The target is a DUF982 domain-containing protein from Chelativorans, possibly just one domain of it, and the binder is a 118-residue nanobody.

Target sequence: MKEKRWSEKVSVQGEGDIIFDIVSVRQAAEFLILHWPEAHSGSWKHVHAQTACLDVLEGKRDAEDARRAFLEAAEEAGILSS

Starting nanobody: QVQLVESGGGLVQAGGSLRLSCVVSGSVSSLNTMGWYRQAPGKQRELVAAIIGEDNTGYVDSVKGRFTISKDNAKKTVYLQMNSLKPEDTADYFCNLKQFGITVEEVWGQGTQVTVSS

The target's site spans strand residues E15 and I18 to I22, a helical stretch from R26 to L34, and loop residues M1, E3 and H35. Numbering is sequential along each chain and follows no antibody scheme. All structures and outcomes here are computed, and none is backed by experiment. Each mutant carries one or more swaps in the nanobody and is compared with the working design, the best so far.

Problem: In CDR2, the backbone of G53 hydrogen-bonds to target E30. What does G53Q do?

Solution: It is predicted to destabilize the complex. The model cannot place this mutant reliably, so its contacts are unknown. Glycine may allow a close approach to the helix that a side chain obstructs.

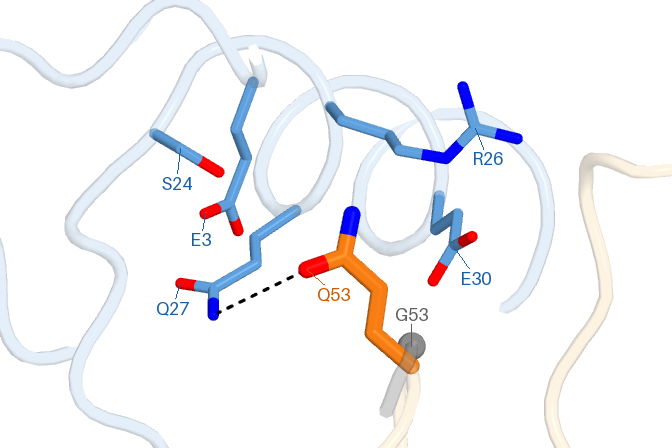
G53Q near target E3, S24, R26, Q27 and E30, with the old side chain gray, the new one orange and target residues blue. Dashes in these pictures mark polar contacts in a single prediction; a bond that most other predictions lack is treated as absent in the text.

Problem: N32 in CDR1 only grazes target E30 and L34. How does N32K fare?

Solution: The mutant scores below the working design and has no dependable pose. Lysine might seem a partner for target E30, but perhaps this spot suits a shorter, neutral side chain.

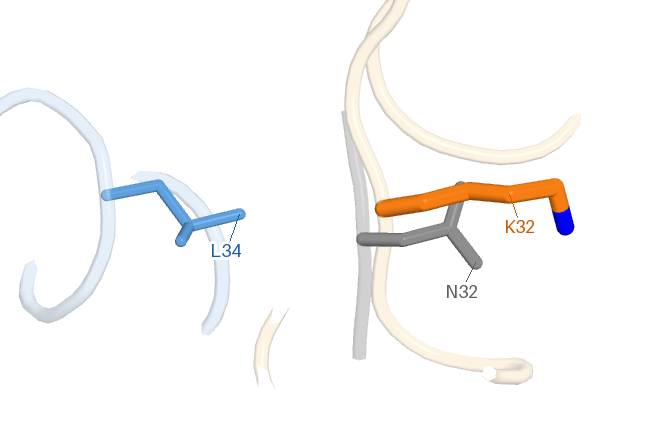
N32K beside target L34.

Problem: T57 in CDR2 makes faint contact with target F20. What follows from T57I?

Solution: A large predicted gain follows, and the swap is kept. I57 still only brushes target F20, but the interface shifts around it. Binder L31 now meets target I33 and L34, and binder I52 meets target H35, while hydrogen bonds from binder S30, G53 and N56 disappear. The effect seems indirect: isoleucine, which favors strands, may settle CDR2 into an arrangement with better nonpolar packing.

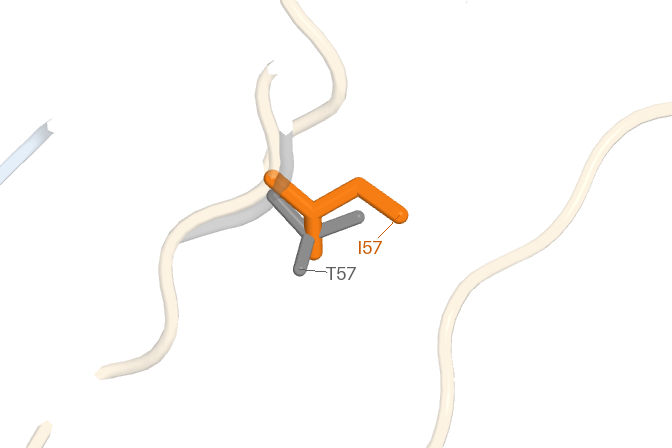
T57I, with no target residue near enough to draw.

Problem: D55 in CDR2 forms a salt bridge with target R26 and a hydrogen bond with target Q27, though it lies near the similarly charged target E3. How does D55S compare?

Solution: It is far inferior by the score. Serine merely skims target Q27, and binder L31 leaves target I33 and L34, although the backbone of binder S30 regains its bond to target R26. Aspartate's two polar links probably outweigh any repulsion from target E3.

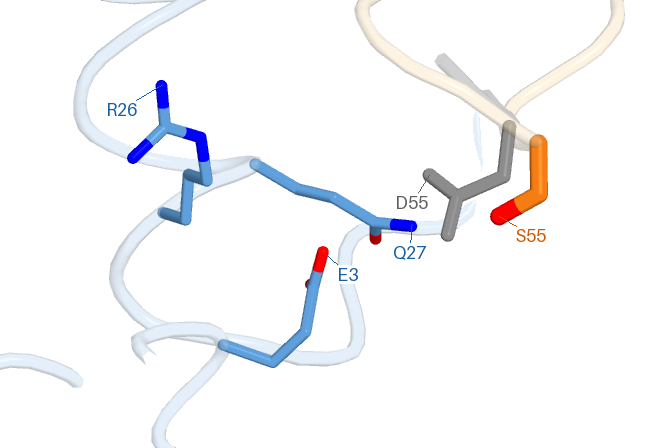
D55S with target E3, R26 and Q27.

Problem: G58 in CDR2 lies lightly against target I18, I19 and F20. What happens with G58E?

Solution: The mutant is much less likely to bind, by the model, and no trustworthy pose emerges. A charged side chain probably finds neither room nor a partner against this nonpolar stretch of strand.

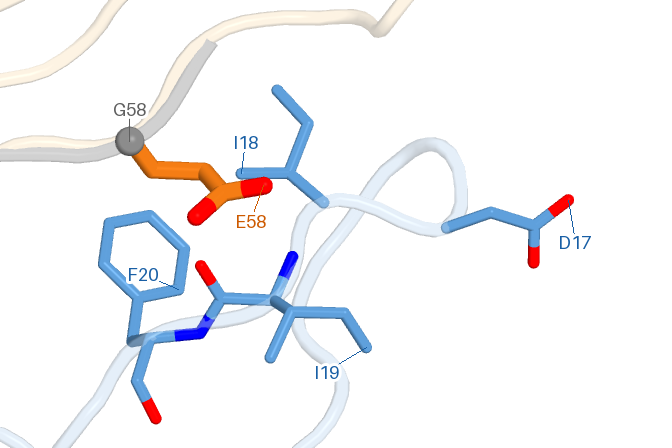
G58E laid onto the earlier design's pose, with target D17, I18, I19 and F20.

Problem: F100 in CDR3 rests against target I33. What is the effect of F100Y?

Solution: The swap is predicted to stabilize the complex and joins T57I in the working design. Tyrosine keeps the ring and its contact with target I33. No new interaction appears, so the contacts leave the hydroxyl's benefit unexplained.

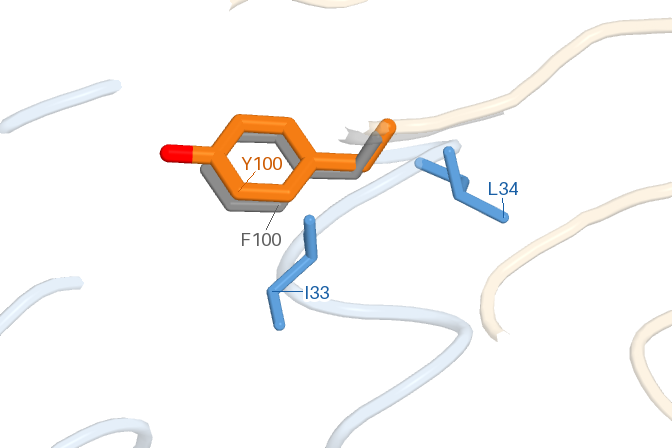
F100Y with target I33 and L34.

Problem: E54 in CDR2 has no lasting contact with the target. What does reversing its charge with E54R do?

Solution: The result is a large predicted loss. R54 sits near target R26, another positive charge. Binder N56, Y59 and K64 pick up polar links, but binder L31 loses its packing with target E30 and I33, as does binder Y37 with target E15. In this setting, repulsion may nudge the nanobody into a poorer fit.

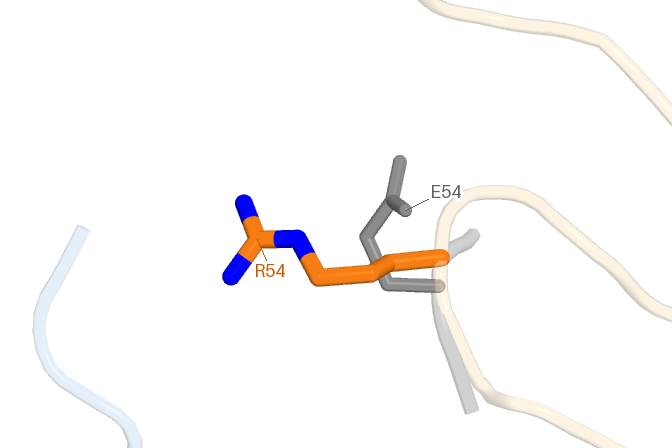
E54R, with no target residue within drawing range.

Problem: T33 in CDR1 lies against target H35 and hydrogen-bonds to it. How does T33V, similar in shape but without the hydroxyl, score?

Solution: It scores far below the working design. Valine contacts target L34 instead of H35, and binder L31 parts from target I33. The hydroxyl likely helps position CDR1 at this stage.

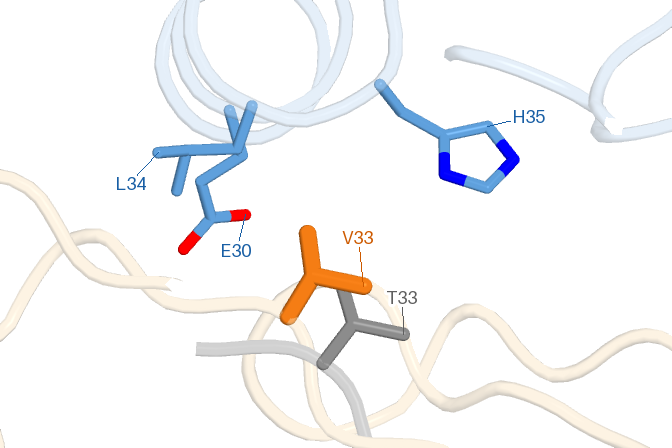
T33V with target E30, L34 and H35.

Problem: I52 in CDR2 nestles among target F20, E30, F31 and H35. What comes of I52N?

Solution: It is predicted to destabilize the complex severely, and the pose becomes uncertain. Asparagine is similar in size but polar, so it probably cannot replace isoleucine against two aromatic rings.

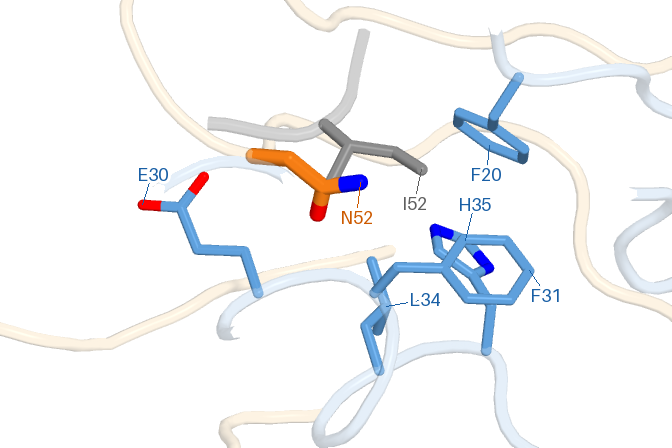
I52N amid target F20, E30, F31, L34 and H35.

Problem: Binder T33 bonds to target H35, while binder E54 holds no consistent contact. How do T33V and E54R behave together?

Solution: The pair is far inferior by the score. R54 now forms a salt bridge with target E3 but remains near target R26, and V33 only grazes target L34. Despite some new contacts elsewhere, binder L31 loses target E30 and I33, and binder N56 loses target F20. Each swap is a predicted loss alone, and the salt bridge apparently cannot offset the disturbed packing.

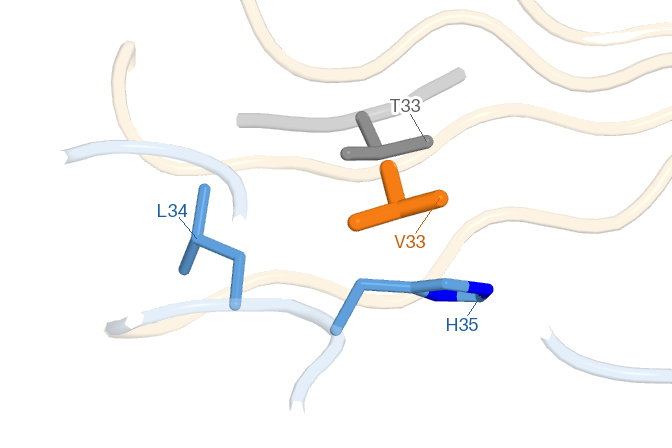
T33V, from the double mutant, with target L34 and H35.

Problem: Y59 in CDR2 just brushes target I18. What does Y59L change?

Solution: The mutant is less likely to bind, by the model. Leucine makes the same marginal contact, so the interface offers no explanation. Tyrosine may instead support the nanobody's own structure.

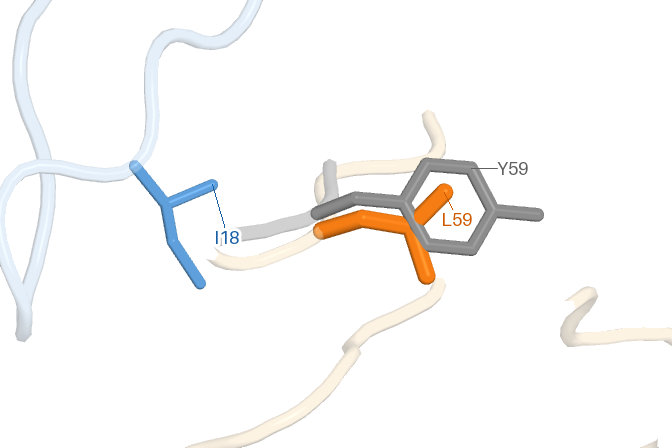
Y59L beside target I18.

Problem: A50 in CDR2 sits against target F20, and Y100 in CDR3 against target I33. What do A50S and Y100L yield together?

Solution: They yield a large predicted loss. Serine has only slight contact with target F20, while leucine still meets target I33. A hydroxyl beside a nonpolar ring could be costly, as could giving up the aromatic side chain at 100, but neither swap is tested alone.

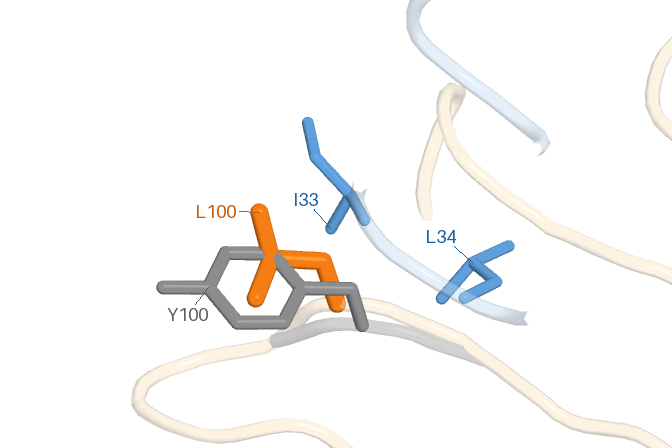
Y100L, from the double mutant, with target I33 and L34.

Problem: In CDR2, E54 has no regular partner, and N56 lies against target F20 and Q27. How does E54R fare alongside N56L?

Solution: This mutant scores above the working design, and both swaps are carried forward. L56 contacts target F20, I22, Q27 and F31. R54 forms a salt bridge with target E3, lies along target R26 despite their matching charges, and bonds through its backbone to target E30. Binder I52 gains target L34, while binder T33 releases target H35 and binder L31 releases target E30.

Since E54R alone is a predicted loss, leucine filling a nonpolar patch is a plausible source of the gain. N56L is never tested by itself, however, so the credit belongs to the pair.

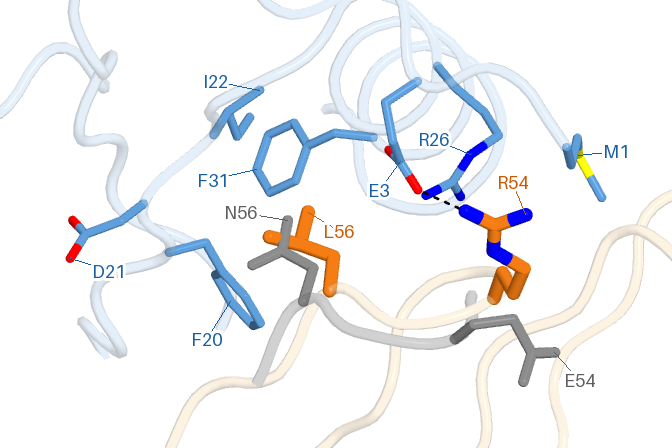
N56L and E54R with target M1, E3, F20, D21, I22, R26 and F31.

Problem: Binder N32 now skims target L34, and binder G53 skims target E30 and L34. What results from N32E with G53V?

Solution: The mutant is much less likely to bind, by the model. E32 brings a negative charge near target E30. V53 lies against that same glutamate and makes a backbone bond to target R26, but binder R54 loses its salt bridge, and binder Y37 and I52 lose some packing. Repulsion, crowding or both may be responsible.

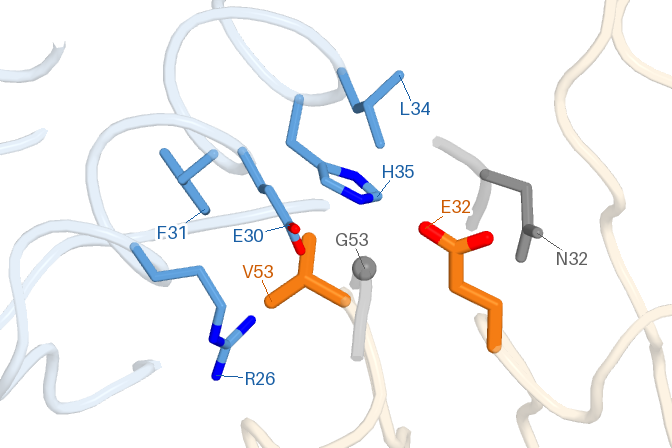
G53V and N32E with target R26, E30, F31, L34 and H35.

Problem: Binder N32 has just that light contact with target L34. What about N32D, which keeps the size and adds a charge?

Solution: It scores far below the working design. D32 touches target L34 just as lightly, while binder Y100 trades its packing with target I33 for a hydrogen bond to the backbone of target L34. With lysine, glutamate and aspartate all appearing in predicted losses, charge of either sign seems unwelcome here.

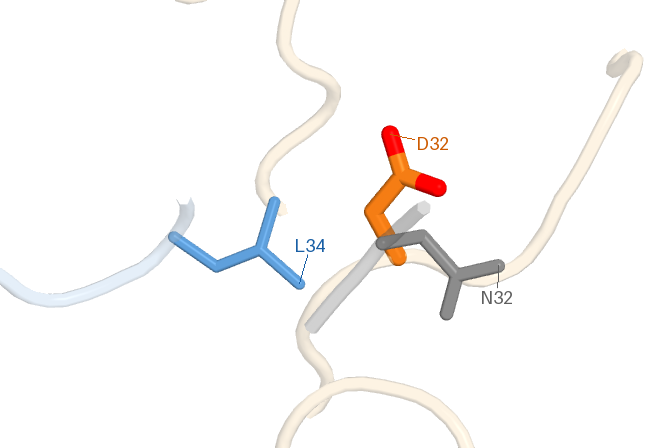
N32D beside target L34.

Problem: Binder G53 passes close to target E30 and L34 with little contact. How does an aromatic ring, G53Y, fare there?

Solution: It is predicted to destabilize the complex greatly, and the model finds no convincing placement. Along with the glutamine and valine mutants, this suggests that the position needs glycine's small size or its backbone freedom.

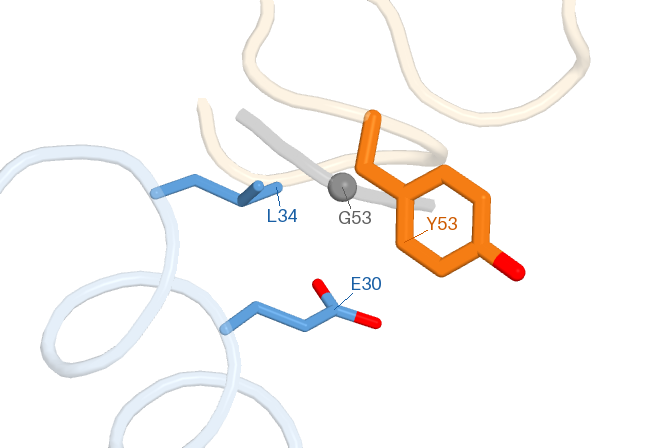
G53Y with target E30 and L34.

Problem: Binder D55 links to target R26 and Q27, and binder Y100 leans on target I33. What is the effect of D55L with Y100M?

Solution: The pair is far inferior by the score. L55 keeps no consistent target contact, and M100 only brushes target I33 and L34. Losing the aspartate could be enough, judging by D55S, though methionine's looser contact may add to the cost.

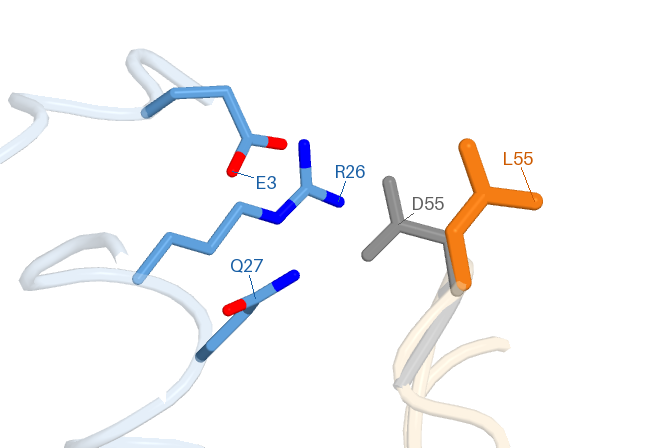
D55L, from the double mutant, with target E3, R26 and Q27.

Problem: Binder R54 forms a salt bridge with target E3, lies along target R26 and makes a backbone bond to target E30. What does R54Y do?

Solution: It scores about level with the working design, which keeps R54. Tyrosine rests against target M1 and R26 and retains the backbone bond. The salt bridge thus seems dispensable, perhaps because the ring adds packing and removes the repulsion from target R26.

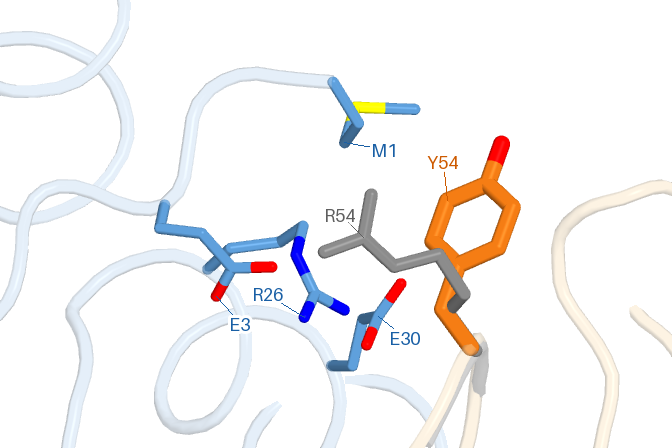
R54Y with target M1, E3, R26 and E30.

The best design overall carries E54R, N56L, T57I and F100Y. It scores far above the starting nanobody, and its interface is predicted with confidence.

Final nanobody: QVQLVESGGGLVQAGGSLRLSCVVSGSVSSLNTMGWYRQAPGKQRELVAAIIGRDLIGYVDSVKGRFTISKDNAKKTVYLQMNSLKPEDTADYFCNLKQYGITVEEVWGQGTQVTVSS

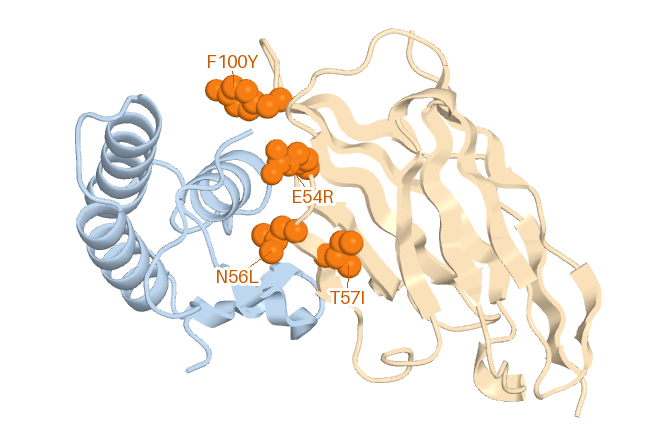
The whole final complex, with the target pale blue, the binder pale orange and side chains that differ from the start as orange spheres.

For this target, the predictions favor an interface centered on CDR2. Nonpolar side chains at binder 52 and 56 cover target F20 and F31, and aspartate at binder 55 engages target R26 and Q27. Isoleucine at 57 seems to help indirectly. With L56 present, either arginine or tyrosine suits position 54.

Around this center, binder L31 meets target L34, and tyrosine is the preferred residue at binder 100 against target I33. Binder Y37 and K98 hold target E15, while binder L47 and V60 cover target I18, though these four and L31 are never varied.

The predictions also favor keeping the binder's glycines at 53 and 58, threonine at 33 and tyrosine at 59. They argue against a charge at 32, a polar side chain at 52 and possibly 50, removing the aspartate at 55, and placing arginine at 54 while 56 remains asparagine.